The binder covers a patch of short strands, helices and loops toward the C-terminal end of its target, a LytTR-family two-component transcriptional regulator from Fibrisoma limi. The binder is a nanobody, numbered sequentially rather than by an antibody scheme.

Target sequence: MDASDNRITSSAFFTVFSDYKQVRIYFDDVLYIEGLKDYAKIFIVSSQYPIVTRSNLKTLFARLPVGQFCRVHQSFIVAIKRITAHQKARLFIGTQEIPVGGRFAKEFERVMNNSY

Starting nanobody: QVQLQESGGGSVQAGGSLTLSCAASGYDEEINAMGWFRQAPGKENEGVAAIYIGDGATTYADSVKGRFTISRDNAKDTVYLRMNSLKPEDTAIYYCASGSWDYGTRRFRVYWGQGTQVTVSS

The predicted pose of the binder on its target:
Amino acid sequence: MDASDNRITSSAFFTVFSDYKQVRIYFDDVLYIEGLKDYAKIFIVSSQYPIVTRSNLKTLFARLPVGQFCRVHQSFIVAIKRITAHQKARLFIGTQEIPVGGRFAKEFERVMNNSY
Amino acid sequence: QVQLQESGGGSVQAGGSLTLSCAASGYDEEINAMGWFRQAPGKENEGVAAIYIGDGATTYADSVKGRFTISRDNAKDTVYLRMNSLKPEDTAIYYCASGSWDYGTRRFRVYWGQGTQVTVSS
Repeated sequence: MDASDNRITSSAFFTVFSDYKQVRIYFDDVLYIEGLKDYAKIFIVSSQYPIVTRSNLKTLFARLPVGQFCRVHQSFIVAIKRITAHQKARLFIGTQEIPVGGRFAKEFERVMNNSY
Repeated sequence: QVQLQESGGGSVQAGGSLTLSCAASGYDEEINAMGWFRQAPGKENEGVAAIYIGDGATTYADSVKGRFTISRDNAKDTVYLRMNSLKPEDTAIYYCASGSWDYGTRRFRVYWGQGTQVTVSS
């Protein structure tokens, strides 16, 4: 996997390797990203199937535009614009329930308060 | 402030149809998404359907996909949930919810309706 090919080159999308091909993913299309050991599933509005890539959430999060995504759990990054609701220690992306981990609660509250 | 009022609940036999509506008042331009959630006795809230106001994208729980349709009337501040092919498992209190960025406090706010009962008998 050539990391330079996954470099973000515009404000509209990023690129990952999935099944031996480059896949372009628009930031506005992302719902959430689930980390599973050595790979990540990137869930998008435009498909019922996630894009699967070999990467971890730390590396992926570093490539995402500041202020548009939030790491809310050891296994989840969410698109802030796709949060539909939150209640207790969980949030919803569309209809999908995502847990907010205790270590991530402070950052989640900061994002929800949108400090200026 | 957004205030949400659900209507359209009731009792219906399995296989029947109902349409829920959610009327918003105090609506501002910062509403991000509206959705329907449901709570069956002894269970936690679950998402049923949601619609994003900006781009119109919709999402559905797997359990209702193909049977339920969320829509919004652009001329009115109303979101609808058309429920077809209803099953006893759909019995729950259905809540409308709105997620928005409160311009005055600059916080993400979630508003919930009071809920409307849907009962599906076999």

Every structure here, and every gain, loss or tie, is computed rather than measured. Each variant carries replacements in the binder and is compared with the parent, the best design up to that point.

## F108→L

Problem: I need a binder at least as good as the parent. Is the F108→L variant predicted to clear that bar?

Solution: No, it falls short. In CDR3, F108 lies against target I83, H86 and M112 and forms a backbone hydrogen bond with M112. Leucine keeps only I83, and binder N32, A33 and R106 also lose contacts. The shorter, branched side chain probably cannot span this site.

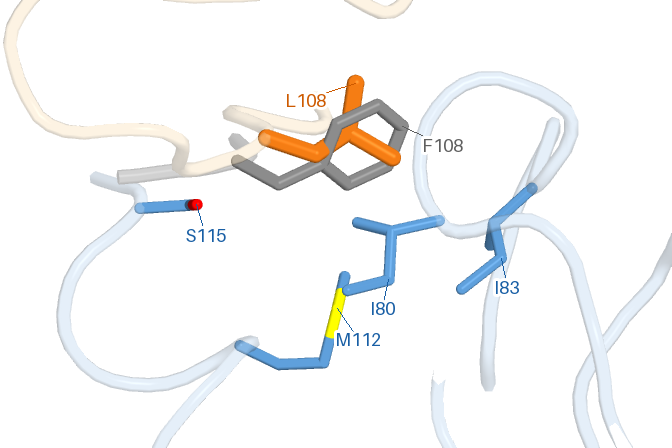
F108→L near target I83 and M112, with the old binder overlaid on the new pose; in close-ups, old side chains are gray, new ones orange and target residues blue. Here and below, any dashes link polar atoms that lie close in one sampled model; some don't hold up in repeat predictions, and the text doesn't count them.

## R107→D/F108→L

Problem: Would the R107→D/F108→L variant bind less well than the parent?

Solution: Yes, far less well in the prediction. Binder R107 rests against target N113, whereas aspartate only grazes that area, and L108 again retains just I83. The drop exceeds that of F108→L alone, suggesting that shortening residue 107 and reversing its charge adds a cost.

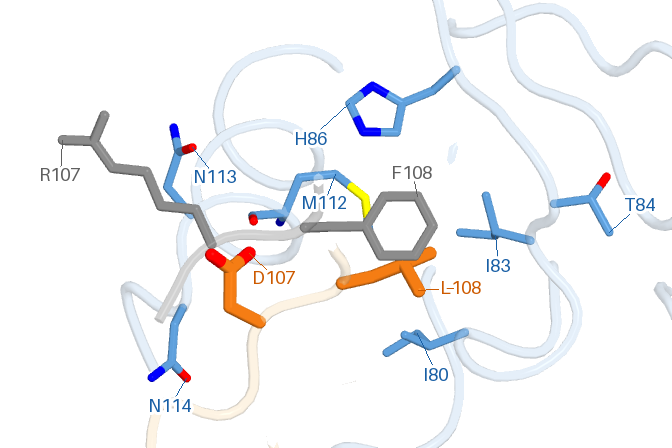
R107→D/F108→L beside target I83, H86, M112 and N113.

## S98→D/G99→S/V110→I

Problem: Explain whether the S98→D/G99→S/V110→I variant gains or loses predicted affinity.

Solution: Neither; it is roughly conserved, and the parent stays. In CDR3, S99 adds a hydrogen bond to the target's I83 backbone and leans on T84, I110 keeps valine's contacts with target A85 and H86, and D98 makes no lasting contact. Losses at binder N32, A33 and W101 may offset the gains.

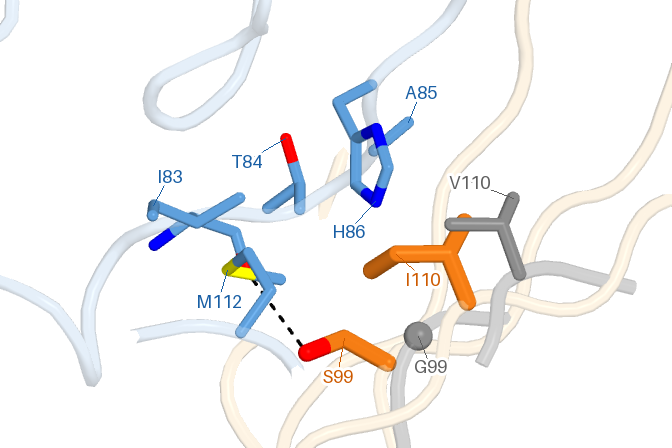
G99→S and V110→I along target I83, T84, A85 and H86.

## D55→F

Problem: Is predicted binding impaired by D55→F?

Solution: Yes, severely. D55, in CDR2, forms a salt bridge with target R82. Phenylalanine touches target V45 and R82 but cannot pair with the charge, and neighboring contacts rearrange. The added nonpolar contact seems a poor substitute for the ion pair.

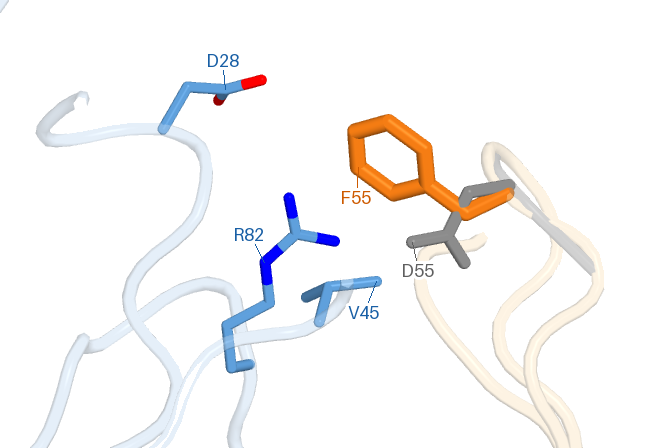
D55→F near target V45 and R82, with the old binder overlaid on the new pose.

## Y52→E

Problem: Is the Y52→E variant expected to at least match the parent?

Solution: No, it falls far short. Y52, in CDR2, hydrogen-bonds to the backbone of target R82 and G94 and lies against R82 and T84. With glutamate, the model cannot place the binder reliably. A negative charge near target R82 apparently does not replace a broad ring.

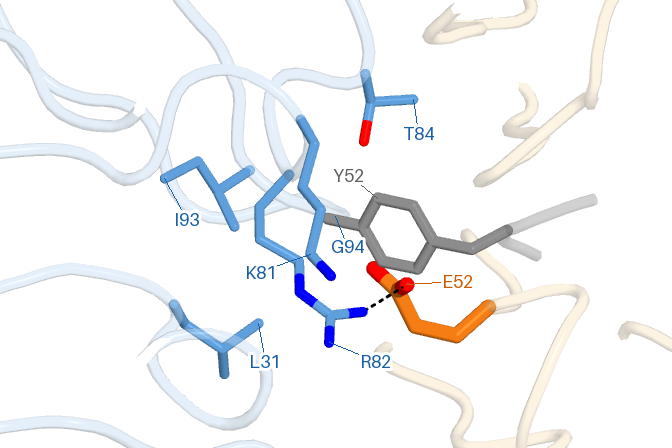
Y52→E among target R82, T84 and G94.

## A33→I

Problem: Would the A33→I variant bind less well than the parent?

Solution: Yes, it is predicted to bind much less well. The small methyl group of A33, in CDR1, sits against target T84. Isoleucine yields no dependable complex, perhaps because there is no room for its branched side chain.

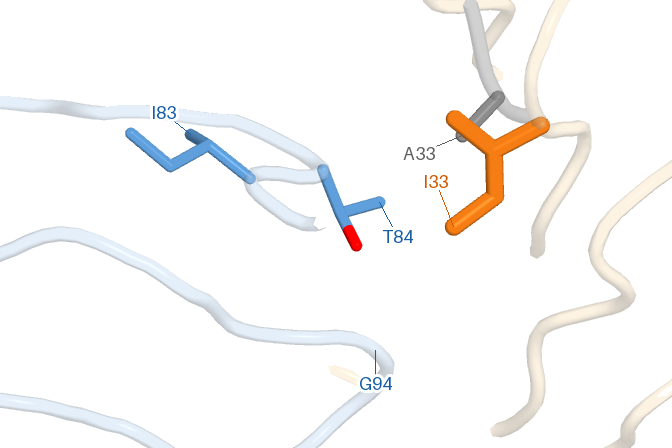
A33→I beside target I83, T84 and G94.

## D55→W

Problem: Does the D55→W variant gain or lose predicted affinity?

Solution: It loses a great deal. Tryptophan removes the charge that pairs with target R82, and the binder's placement becomes uncertain. As with phenylalanine, the lost salt bridge is a likely cause, though bulk may contribute.

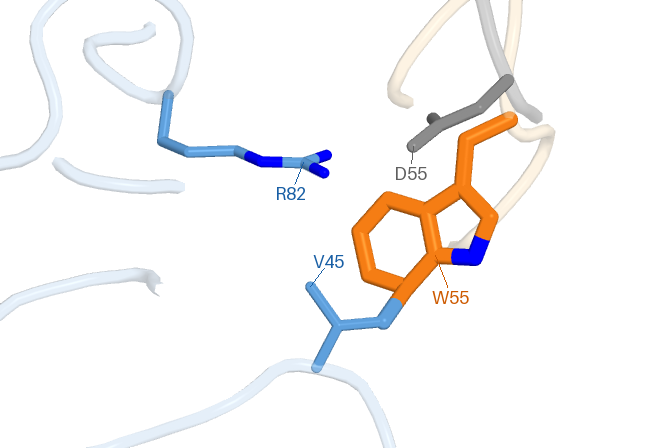
D55→W near target V45 and R82.

## F108→W

Problem: Is modelled binding impaired by F108→W?

Solution: Yes, badly. Phenylalanine fits among target I83, H86 and M112, but tryptophan gives no trustworthy binding geometry. Since leucine also does worse, the site seems sensitive to shape, and the larger ring may overfill it.

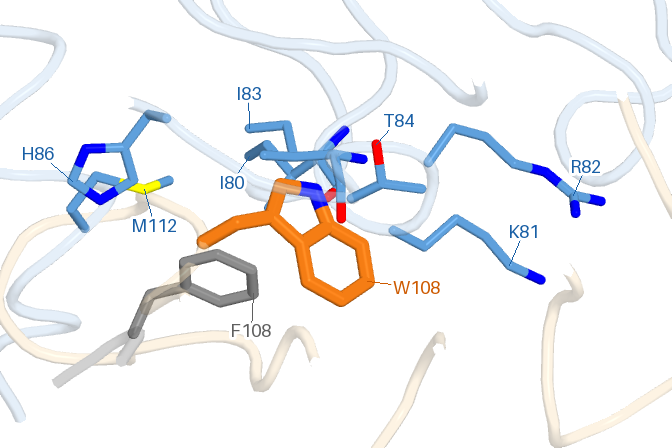
F108→W near target I83, H86 and M112, with the variant overlaid on the parent's pose.

## V110→T

Problem: I want to do no worse than the parent. Does the V110→T variant meet that standard?

Solution: Yes, it is predicted to surpass the parent, and it becomes the new one. Valine makes only nonpolar contact with target A85 and H86. Threonine, similar in shape, keeps A85 and hydrogen-bonds to the H86 backbone, while binder F108 gains contact with A85. The new bond plausibly outweighs the framework contacts lost between binder F37 and target A85, and binder N45 and target R90.

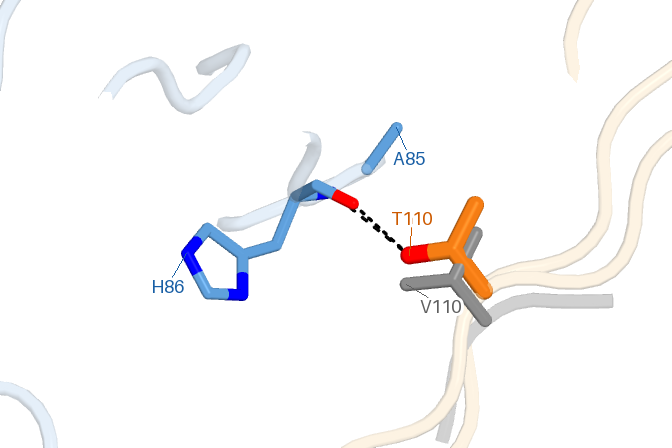
V110→T beside target A85 and H86.

## D55→Y/W101→M/R106→I

Problem: Would the D55→Y/W101→M/R106→I variant bind less well than the parent?

Solution: Yes, far less well by prediction. In the parent, these positions meet target R82, I80 and Y116, respectively, but the variant has no convincing docked arrangement. Given the other aromatics tried at 55, losing the salt bridge is a suspect, although the replacements cannot be separated.

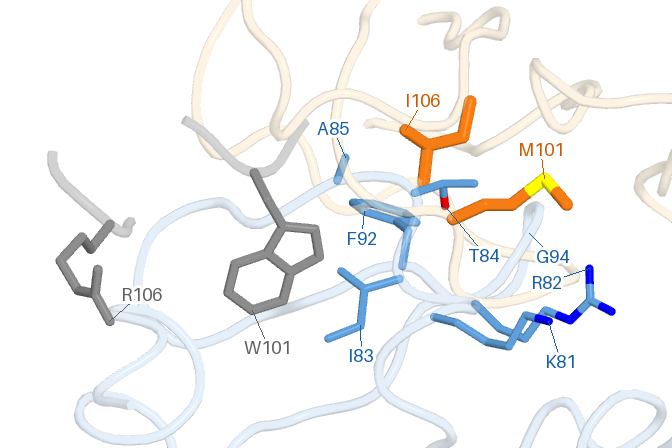
W101→M and R106→I with target R82, I83, T84 and F92, the variant overlaid on the parent's pose.

## N32→V/Y52→W/R106→L

Problem: Explain whether the N32→V/Y52→W/R106→L variant gains or loses affinity.

Solution: Neither; predicted affinity is about level, so the parent is kept. Valine gives up N32's hydrogen bonds to the backbone of target K81 and I83, and L106 loses target Y116. W52 keeps the hydrogen bond to the target's R82 backbone, drops the one to G94, and spreads across L31, R82, I93 and G94. Its wider footprint may compensate for the losses.

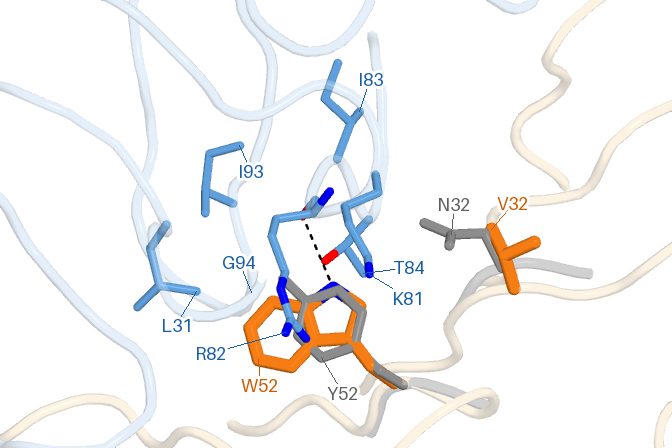
N32→V and Y52→W near target L31, K81, R82, I93 and G94.

## G99→F/R107→S/F108→W

Problem: Is predicted binding impaired by G99→F/R107→S/F108→W?

Solution: Yes, heavily, and no reliable pose emerges. These CDR3 replacements put a ring where glycine skims target T84, shorten the side chain against target N113, and enlarge the one against target M112. F108→W is very damaging alone in the starting design, so it may suffice to explain this.

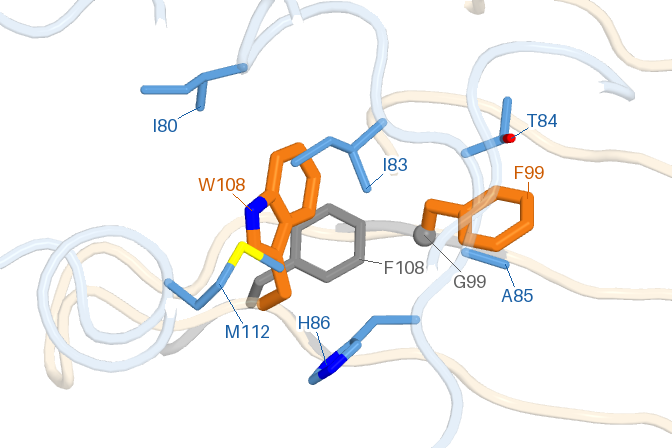
G99→F and F108→W near target I83, T84 and M112, with the variant overlaid on the parent's pose.

## R106→H

Problem: Is the R106→H variant predicted to be at least as good as the parent?

Solution: Yes, it roughly matches the parent without displacing it. Arginine rests on target Y116, while histidine only brushes target M112 through S115. The arginine side chain's contact with the target's tail therefore seems to contribute little.

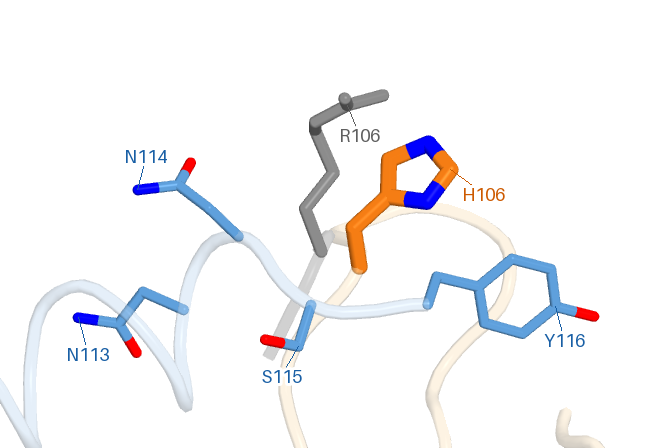
R106→H beside target N113, N114, S115 and Y116.

## T59→Q/G99→L

Problem: Would the T59→Q/G99→L variant bind less well than the parent?

Solution: No, it is predicted to bind better and takes over as parent. In CDR2, Q59 keeps threonine's contact with target G94, gives up a hydrogen bond to the T95 backbone and reaches L31. L99 covers target I83 and T84, where glycine offers almost nothing. Binder T110 gains a hydrogen bond to target H86, while binder N32 loses its hydrogen bonds and W101 leaves target I80. Better surface coverage may explain the gain, but neither replacement is tested alone.

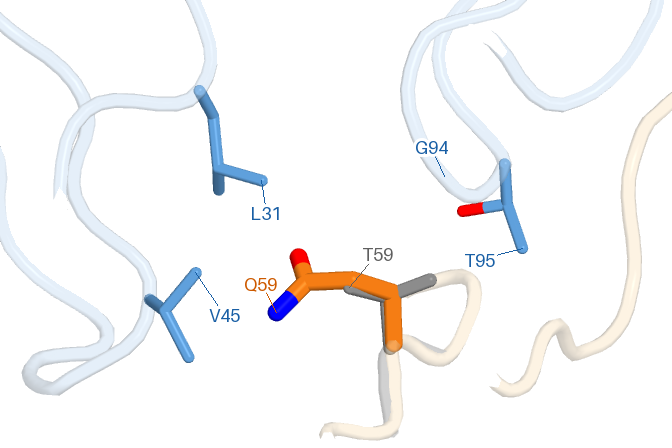
T59→Q near target L31, G94 and T95.

## D102→N

Problem: Does the D102→N variant gain or lose predicted affinity?

Solution: Neither; it is essentially unchanged, as is the choice of parent. Neither aspartate nor asparagine at this CDR3 position holds a persistent contact with the target, which probably explains why removing the charge matters little.

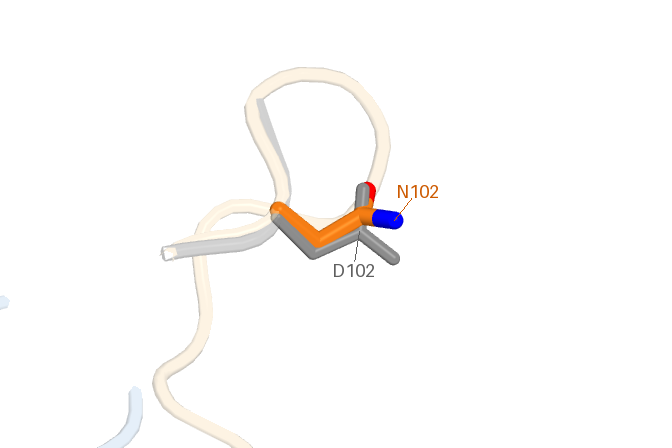
D102→N, with no target residue near enough to be drawn.

## A50→Q/R107→S

Problem: Is binding impaired by A50→Q/R107→S?

Solution: Yes, strongly in the prediction, which finds no credible pose. A50, in CDR2, sits against target G94, where glutamine may be too large. Serine lacks the reach that R107 uses to meet target N113. Either replacement, or the pair, could be responsible.

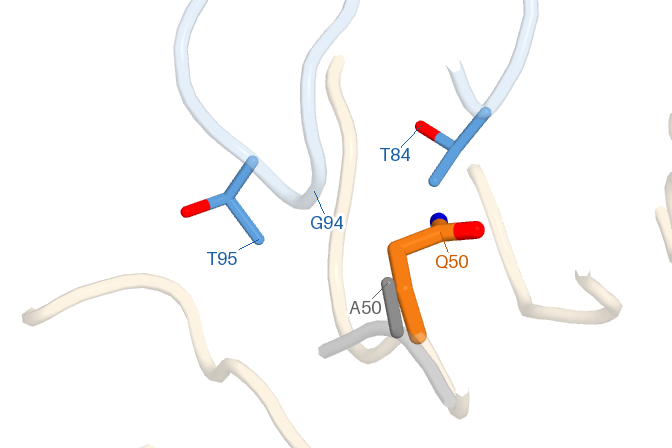
A50→Q beside target T84, G94 and T95.

## Y52→D/L99→I

Problem: I need to equal or beat the parent. Is the Y52→D/L99→I variant expected to do so?

Solution: No, it falls far below, with an unresolved binding mode. Aspartate removes the ring against target R82 and T84, and isoleucine moves the branch point of the side chain covering target I83 and T84. The result echoes Y52→E, which implicates position 52, but isoleucine's own effect is unknown.

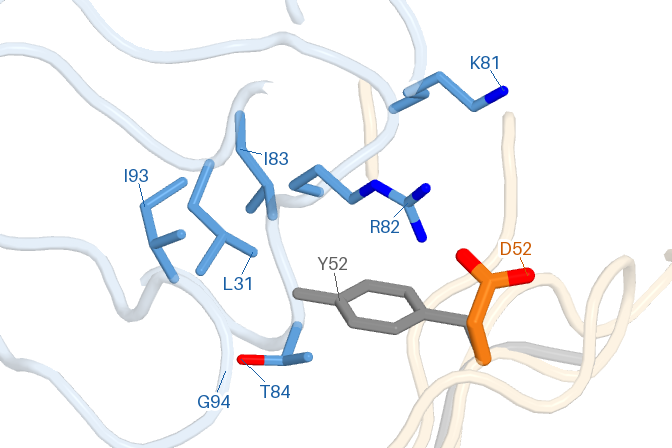
Y52→D near target R82, T84 and G94, with the variant overlaid on the parent's pose.

## W101→I/D102→N/F108→M

Problem: Would the W101→I/D102→N/F108→M variant bind less well than the parent?

Solution: No, it is predicted to bind better, and the replacements are kept. In this parent, F108 engages only target M112. M108 preserves that contact and its backbone hydrogen bond while also reaching target I80 and S115. I101 loses tryptophan's contact with target Y116, but binder R106 picks it up and forms a backbone hydrogen bond with target S115. N102 stays clear of the target and is neutral alone, so the gain probably comes from position 101, 108 or their combination. Flexible, unbranched methionine may fit where leucine and tryptophan do not.

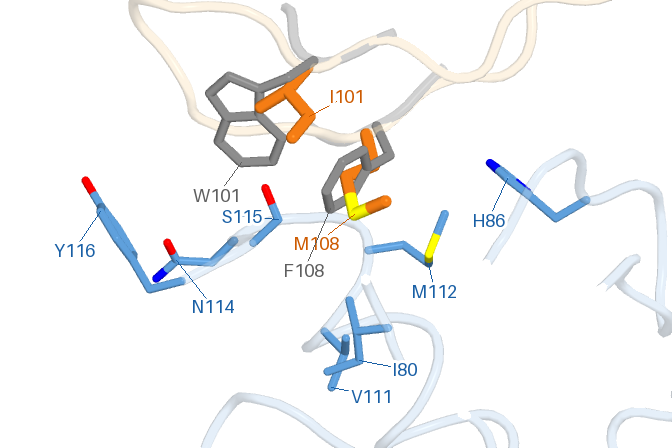
W101→I and F108→M near target I80, M112, S115 and Y116.

## What the target wants

The best design overall carries T59→Q/G99→L/W101→I/D102→N/F108→M/V110→T. It is predicted to bind far better than the starting nanobody, and its interface is modelled with confidence.

Final nanobody: QVQLQESGGGSVQAGGSLTLSCAASGYDEEINAMGWFRQAPGKENEGVAAIYIGDGATQYADSVKGRFTISRDNAKDTVYLRMNSLKPEDTAIYYCASLSINYGTRRMRTYWGQGTQVTVSS

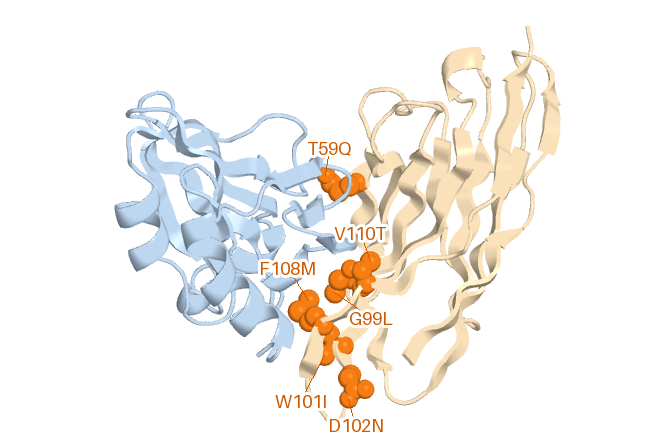
The whole final complex, with the target pale blue, the binder pale orange and side chains that differ from the start as orange spheres.

Around target R82, the predictions favor aspartate at binder position 55 for the salt bridge and an aromatic hydrogen-bond donor at 52: tyrosine, or possibly tryptophan. Along target I83 to H86, they favor a small alanine at binder 33 and threonine at 110, whose hydroxyl can reach the backbone. Leucine at binder 99 and glutamine at 59 are favored as a pair, covering target I83, T84, L31 and G94. Framework F37 and W112 support the interface at target A85.

Near the target's C-terminus, the predictions favor phenylalanine at binder 108, or methionine together with I101, with the backbone hydrogen bond to target M112 intact. Binder R107 and A50 are worth keeping, though neither is replaced alone, while 102 and 106 appear more forgiving.

The changes they disfavor in the binder are aromatics at 55, acidic residues at 52, extra bulk at 33, and leucine or tryptophan at 108.